Target, an MPN domain-containing protein from Trichosporon asahii var. asahii: MSVTLSASAYTLPLLHAARHPASTVLGLLLARGAEIVEALPILHRYASLSLTIDTALRFVRAHAKDNGLTIAGVYIANEDGSTKVPRVAERLLETIRKENPSTIGLVLDNSKLGTSEPIYVSAAQVTFPSQAECEKAIQAVKKGGAHKSLVDFDDYMDDSNSDWPENMQAKKALA

Starting design, a 63-residue minibinder: GEFSIEILEALFRLLKREIKNGNPKMLKIIRRVLEENEDFPENSKDESARRIFKRLLDIVEEL

Computed backbone of the complex, before any changes:
């Protein structure tokens, strides 16, 4: 079965990676049916990884339920630019797959950033947004600076004013 | 689904912070986390974890 990735869910993980170019970033993907409609940025720091992920997962489950969504994926952008799924992401996928076996892993492939191809790789079959929508995501970083206002759950742990579930400032910059 | 002491202490710190700052969106999410797991104290053998969880529940119910 194929899963569809919305323009928003395609764009937000790129903004997350661009916000923290020297770090591995990780987040969660939320779906309504077969369409992944949201990406929630979780971490950019490895130091408190286990506590951050466990706490974030509880928050994300509650958020998803309130919005009629399910957790359907994990996204990763590795600091070294590789397309490997790191061990921590494999463990998170295993955990989520106990509840949703169709949960996908989505990894940013840095080698595709300068191309017209979709910028992510997955073992799952993914339908990506139109080429125009994918190009819009790249331009949001290169010309719009939308990533500069992106916040994640790591930020939230330090500052209650971080709007990590909605990221309205980053989303406004995409408009 | 178990709550470790570390997770409960993080939730407690976050709840206190959100109450002080008056963030209704995050307070709603924290309340949901606790309410969806309200049977945790009945299923946990860790007395300290049960006590912290019940305290968190009491706090959110007063909001």
């Amino acid at each position: 079965m194929s899963v569809t990735l919305s323009a928003s869910a395609y764009t937000l993980p790129l903004l997350h990676a661009a916000r923290h170019p020297a770090s591995t970033v990780l987040g969660l993907l939320l779906a309504r049916g077969a369409e992944i409609v949201e990406a929630l940025p979780i971490l950019h720091r490895y130091a408190s990884l286990s506590l951050t992920i466990d706490t974030a997962l509880r928050f994300v489950r509650a958020h998803a339920k309130d919005n009629g969504l399910t957790i359907a994926g994990v996204y990763i952008a590795n600091e070294d630019g590789s397309t490997k799924v790191p061990r921590v992401a494999e463990r998170l996928l295993e955990t989520i797959r106990k509840e949703n076996p169709s949960t996908i892993g989505l990894v940013l492939d840095n080698s595709k950033l300068g191309t017209s191809e979709p910028i992510y790789v997955s073992a799952a079959q993914v339908t990506f947004p139109s080429q125009a929508e994918c190009e819009k995501a790249i331009q949001a970083v290169k010309k719009g600076g939308a990533h500069k206002s992106l916040v994640d759950f790591d930020d939230y742990m330090d500052d209650s004013n971080s709007d990590w579930p909605e990221n309205m400032q980053a989303k406004k910059a995409l408009a | 689904g178990e709550f470790s002491i570390e997770i409960l202490e993080a939730l407690f710190r976050l709840l206190k912070r959100e109450i002080k700052n008056g963030n209704p969106k995050m307070l709603k999410i924290i309340r949901r986390v606790l309410e969806e797991n309200e049977d945790f104290p009945e299923n946990s053998k860790d007395e300290s974890a049960r006590r912290i969880f019940k305290r968190l529940l009491d706090i959110v119910e007063e909001l």

The site comprised a helical stretch of the target, including D54, R58, F59, A62, K65 and D66, and a second segment around Y156 and M157 that ran into a loop. Binder helices 1 and 2 both packed against target F59, with polar contacts on either side. All structures and effects on binding came from computational prediction, and none was measured.

## E18H

Binder E18, in helix 1, hydrogen-bonded to and packed against target Y156. Carrying E18H, the binder formed a stronger predicted interaction than the starting design and became the incumbent. H18 kept the hydrogen bond and packed against target S160. Neighbouring contacts shifted too, with binder V33 reaching target F59 as binder L14 left it, so the gain may have reflected a resettling of the helices.

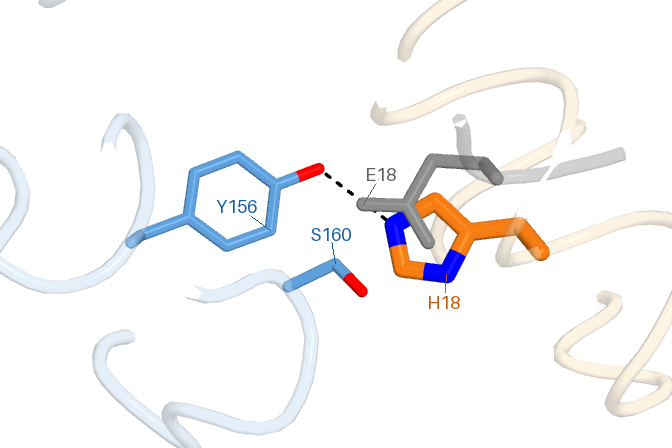
E18H near target Y156 and S160, with the old side chain gray, the new one orange and target residues blue. These views use one predicted model apiece and draw its polar contacts as dashes; the text follows the consensus of the predictions, so the two can differ.

## F3N+S4F+L14F

In the binder's N-terminal loop, F3 packed against target R58 and S4 grazed target L51, while L14 in helix 1 lay against target Y156 and S160. The F3N+S4F+L14F mutant was expected to bind far less avidly than the incumbent. No reliable complex emerged. Losing an aromatic ring or adding bulk could each have been responsible.

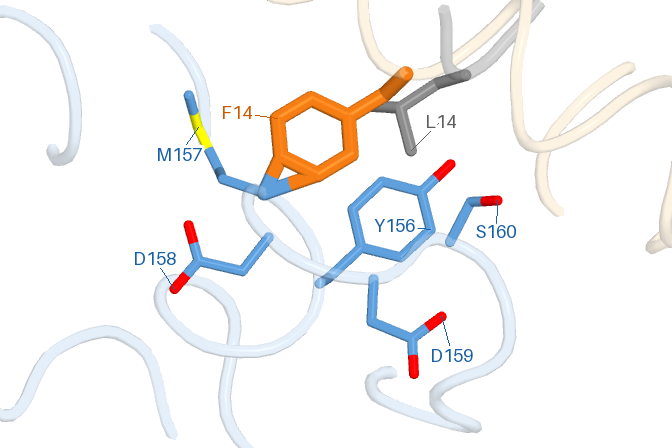
L14F near target Y156, M157, D158, D159 and S160.

## I7T+K25F

Binder I7, in helix 1, packed against target T55, and K25, in helix 2, formed a salt bridge with target E166. For I7T+K25F, predicted binding deteriorated sharply, and the binder's placement became uncertain. Threonine offers less nonpolar surface and phenylalanine cannot form a salt bridge, but these possible costs were not separated.

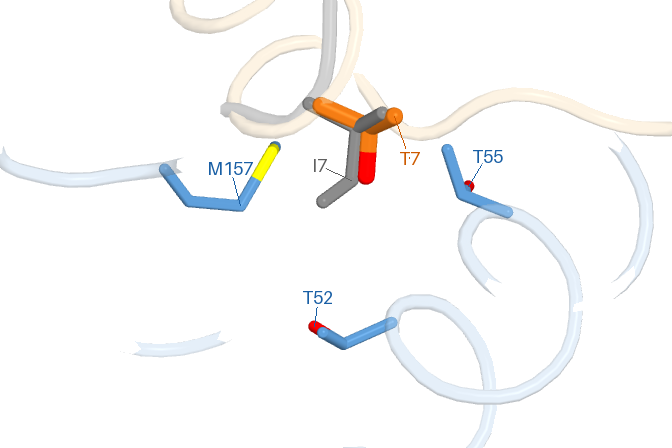
I7T, overlaid on the incumbent's pose, near target T52, T55 and M157.

## R17L+K28N

Binder R17, in helix 1, only brushed target S160 and N161, and K28, in helix 2, was marginally in contact with target D66. With R17L+K28N swapped in, the design was a weaker predicted binder than the incumbent. L17 packed against S160, and N28 remained marginal. The contacts did not explain the decline, although removing positive charge beside an acidic target surface may have contributed.

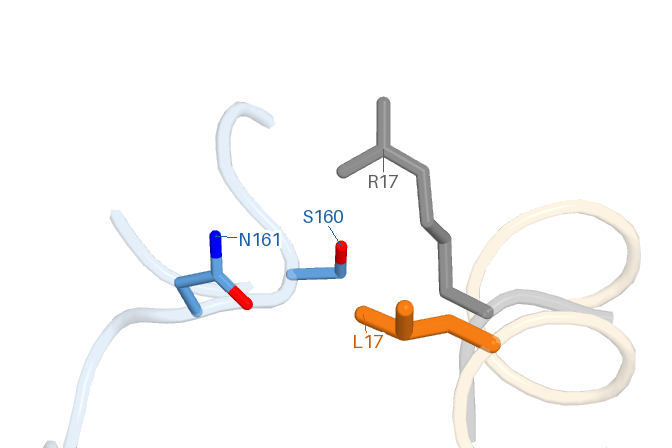
R17L near target S160 and N161.

## L14F

This mutation altered only binder L14, which packed against target Y156 and S160. In the prediction, L14F greatly underperformed the incumbent and had no well-defined binding mode. The rigid, larger ring probably did not fit the space leucine occupied. This mutation alone could have accounted for the result with F3N+S4F+L14F, though that did not clear its partners.

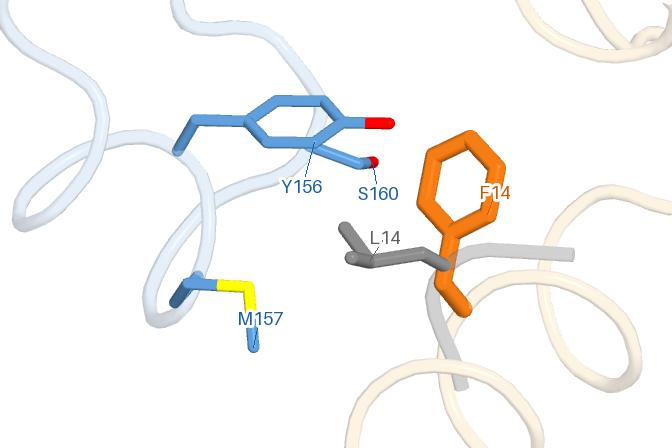
L14F, overlaid on the incumbent's pose, near target Y156, M157 and S160.

## L11F

Binder L11, in helix 1, packed against target F59. The computed binding of L11F was weaker than that of the incumbent. F11 retained F59 and also reached target T55, so the added contact brought no benefit. The ring may have crowded a position better suited to leucine.

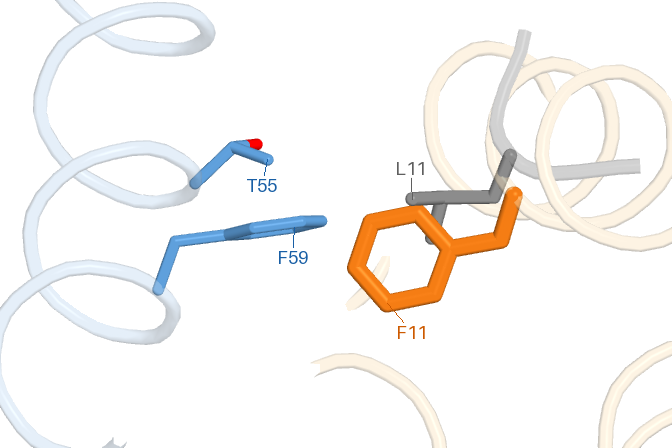
L11F near target T55 and F59.

## H18D

Binder H18 hydrogen-bonded to target Y156 and packed against target S160. Carrying H18D, the binder formed a far stronger predicted interaction and replaced the incumbent. D18 both hydrogen-bonded to and packed against Y156. Binder L14 returned to target F59, binder E6 met target L51, and binder R32 no longer sat close to the like-charged target K65. Because glutamate, histidine and aspartate all bonded to Y156, aspartate's advantage probably lay in its short reach, which may have seated the helix better.

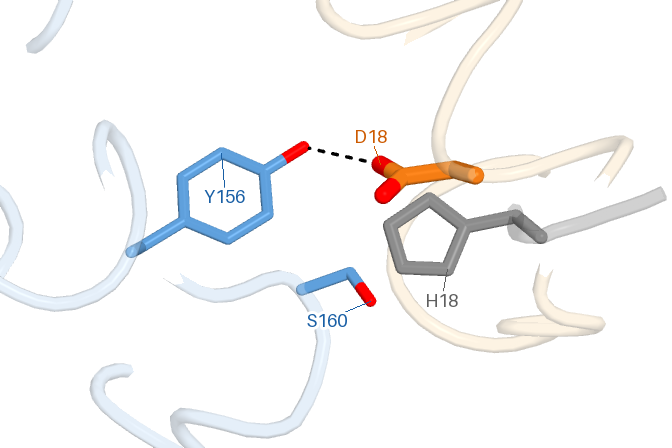
H18D near target Y156 and S160.

## R17Q+I29V+V33T

Binder R17 now hydrogen-bonded to the backbone of target Y156 and M157 and packed against S160. In helix 2, binder I29 and V33 rested on target F59 and R58, respectively. The R17Q+I29V+V33T mutant was predicted to bind far less avidly than the incumbent and could not be placed reliably. It combined a shorter, uncharged hydrogen-bond donor with reduced nonpolar surface on helix 2, and any of these changes may have mattered.

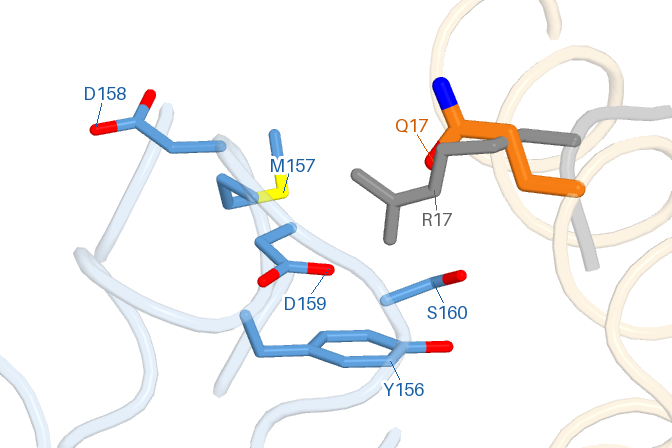
R17Q near target Y156, M157, D158, D159 and S160.

## E6N

Binder E6, in helix 1, packed against target L51. For E6N, predicted binding persisted essentially unchanged, and the incumbent was retained. The shorter N6 only skimmed L51, suggesting that neither this packing nor the negative charge contributed much.

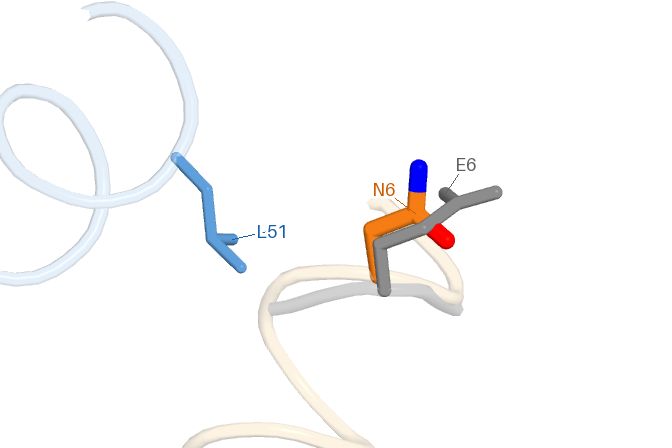
E6N near target L51.

## I7M+I29L

Binder I7 packed against target L51 and D54, and binder I29 against target F59. Swapping in I7M+I29L gave a stronger predicted binder, which became the incumbent. M7 lay along target D54, T55 and R58, while L29 covered F59, A62 and H63. Replacing β-branched isoleucines with more flexible side chains plausibly let both helices follow the target surface more closely, although the individual contributions were unresolved.

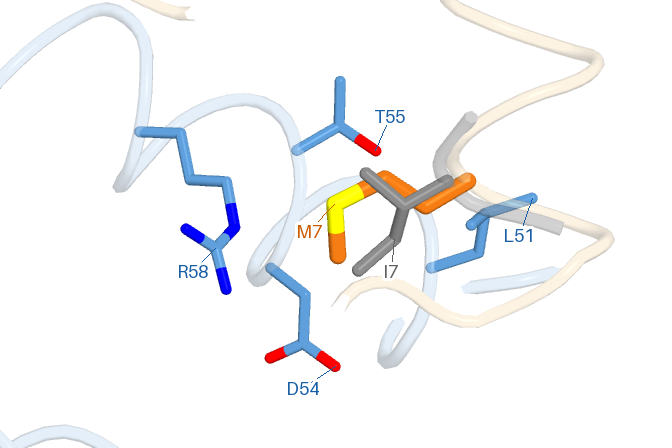
I7M near target L51, D54, T55 and R58.

## F3M

Binder F3 packed against target R58. In the prediction, F3M roughly matched the incumbent and was not adopted. M3 still packed against R58, although binder E2 lost its backbone hydrogen bond to that residue. A large nonpolar side chain apparently sufficed here, with or without a ring.

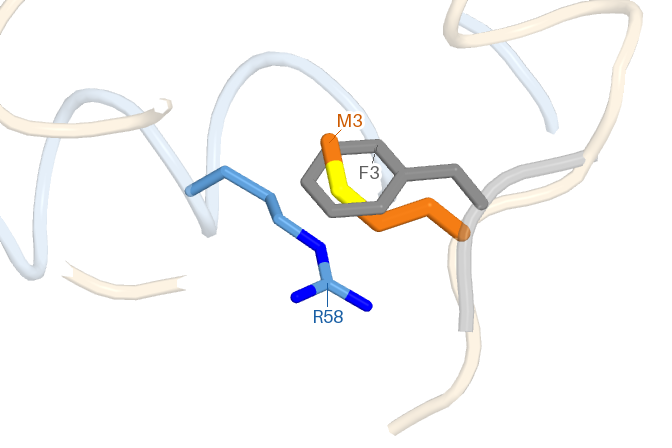
F3M near target R58.

## F3K+E6F+L29V

Binder F3 contacted target R58, binder E6 contacted target L51, and binder L29 spanned target F59, A62 and H63. The computed binding of F3K+E6F+L29V was far weaker than the incumbent's, with no dependable bound arrangement. Lysine may have been repelled by R58, phenylalanine may have crowded L51, or valine may have been too short. Valine at position 29 had also appeared in R17Q+I29V+V33T, but was never tested alone.

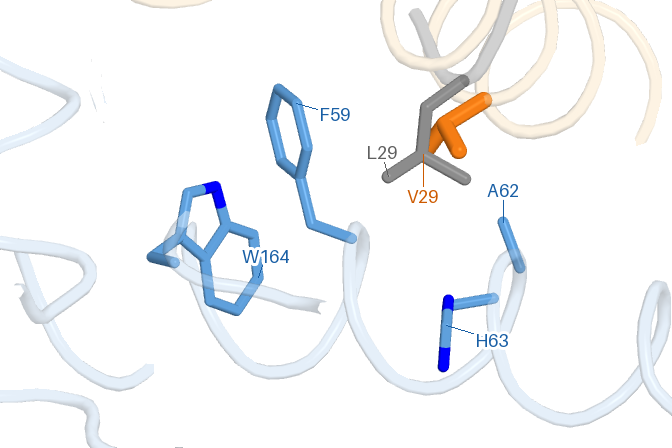
L29V near target F59, A62, H63 and W164.

## A10L+K54R

Binder A10, in helix 1, made only glancing contact with target M157, and binder K54, in helix 3, had no consistent target contact. Carrying A10L+K54R, the binder formed a stronger predicted interaction and became the incumbent. L10 packed against target L51, T55 and M157, and binder M7 also reached L51, while binder R13 lost its hydrogen bond to the M157 backbone. Binder R54 stayed off the interface. Filling the space between the two target segments was the likelier explanation, though A10L was not isolated.

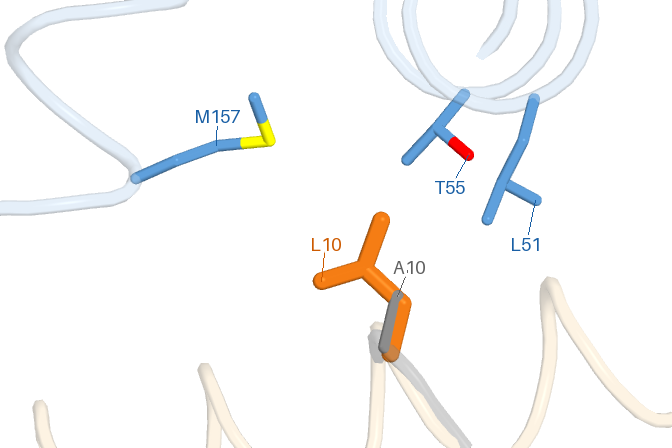
A10L near target L51, T55 and M157.

## N23E+I30T+E36L

Binder N23, in the loop after helix 1, hydrogen-bonded to the backbone of target S160. In helix 2, binder I30 packed against target F59, and E36 lightly touched target A62 and K65. The N23E+I30T+E36L mutant was expected to bind more avidly and was carried forward as the incumbent. E23 hydrogen-bonded to and packed against S160, and L36 packed against A62 and K65. T30 largely withdrew from F59, which binder V33 now contacted, and binder M26 lost target P165. Better packing at both ends of helix 2 may have outweighed these losses, but no single mutation could be credited.

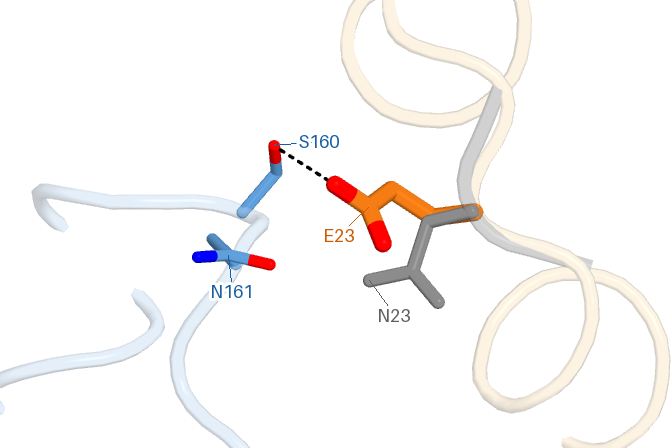
N23E near target S160 and N161.

## G1S

Binder G1, at the N-terminus, grazed target R58. For G1S, predicted binding remained about the same, and the incumbent stood. S1 was equally peripheral, consistent with a terminus that contributed little.

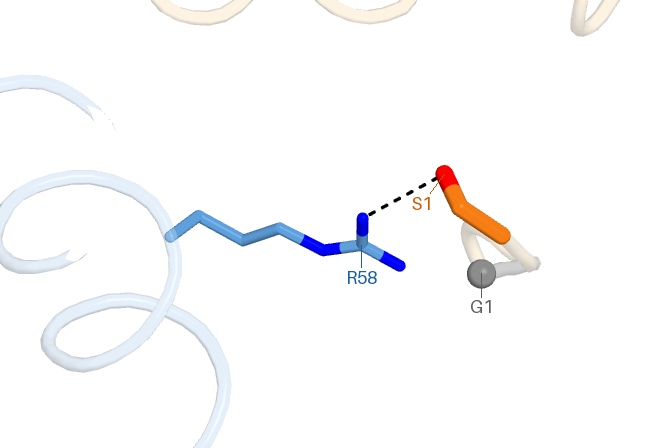
G1S near target R58.

## F3V+L36N

Binder F3 packed against target R58, and binder L36 against target A62 and K65. With F3V+L36N swapped in, the design was a far weaker predicted binder than the incumbent. V3 and N36 kept only faint contact with R58 and K65, respectively. Hydrogen bonds from binder E2 to R58 and binder E23 to target S160 disappeared. A new salt bridge from binder D39 to R58 and packing of binder K25 against target E166 did not compensate. Loss of nonpolar cover at one or both mutated positions was the probable cause.

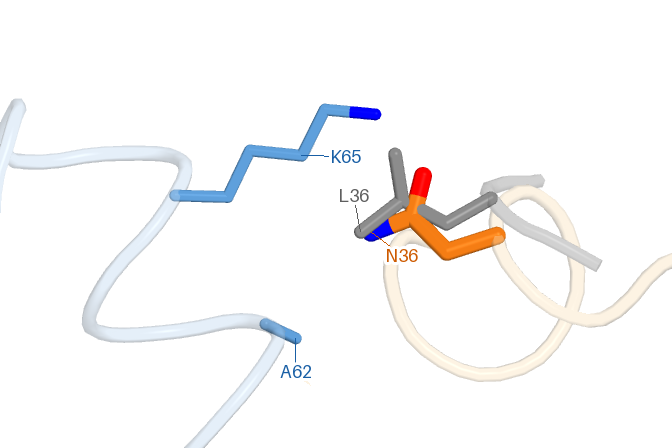
L36N near target A62 and K65.

## R55Y

Binder R55, in helix 3, made no sustained contact with the target. The computed binding of R55Y was on par with the incumbent's, and the mutation was not kept. Binder Y55 also remained off the interface, which probably explained the indifference.

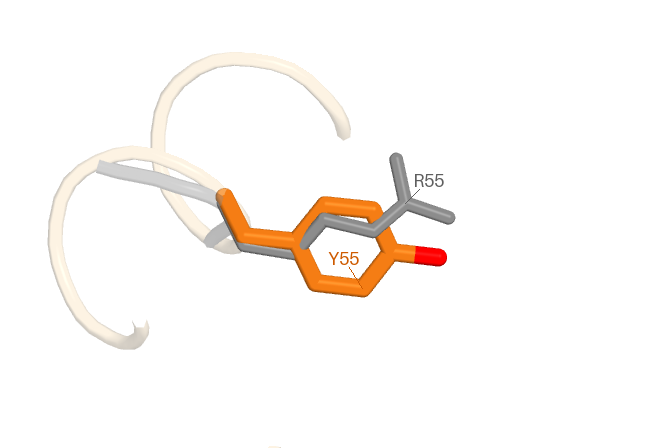
R55Y, with no target residue close enough to be drawn.

## Final design and requirements of the site

The best design was the incumbent established by N23E+I30T+E36L, predicted to bind far better than the start through a confidently modelled interface. Relative to the start, it carried I7M+A10L+E18D+N23E+I29L+I30T+E36L+K54R.

Final sequence: GEFSIEMLELLFRLLKRDIKNGEPKMLKLTRRVLELNEDFPENSKDESARRIFRRLLDIVEEL

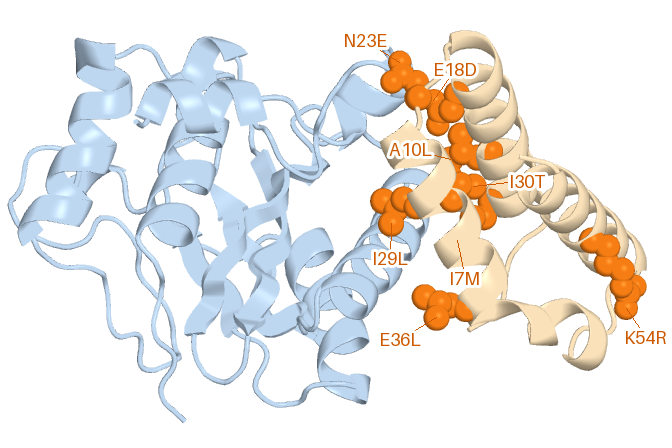
The whole final complex, with the target pale blue, the binder pale orange and side chains that differ from the start as orange spheres.

The predictions favored a nonpolar binder face built largely from leucine and methionine. On helix 1, M7 and L10 covered target L51 and T55, L11 met F59, and L14 lay against Y156 and M157. On helix 2, M26, L29 and V33 gathered around target F59, and L36 extended the face to A62 and K65. Binder position 3 accepted phenylalanine or methionine against target R58.

Around this face, the predictions favored well-placed polar groups. The clearest single gain came from aspartate at binder position 18, hydrogen-bonded to target Y156. Binder R17 bonded to the backbone of target Y156 and M157, and binder E23 to S160. Binder K25 paired with target D163 and E166, and binder R32 with target D66.

The predictions disfavored phenylalanine at binder position 11 and especially at 14. Smaller or more polar residues at 3, 7, 29, 33 and 36, and loss of positive charge at 17 or 25, also accompanied weaker predicted binding, although only in combined mutants. Binder positions 1, 6 and 55 tolerated the single mutations tested and offered no predicted gain.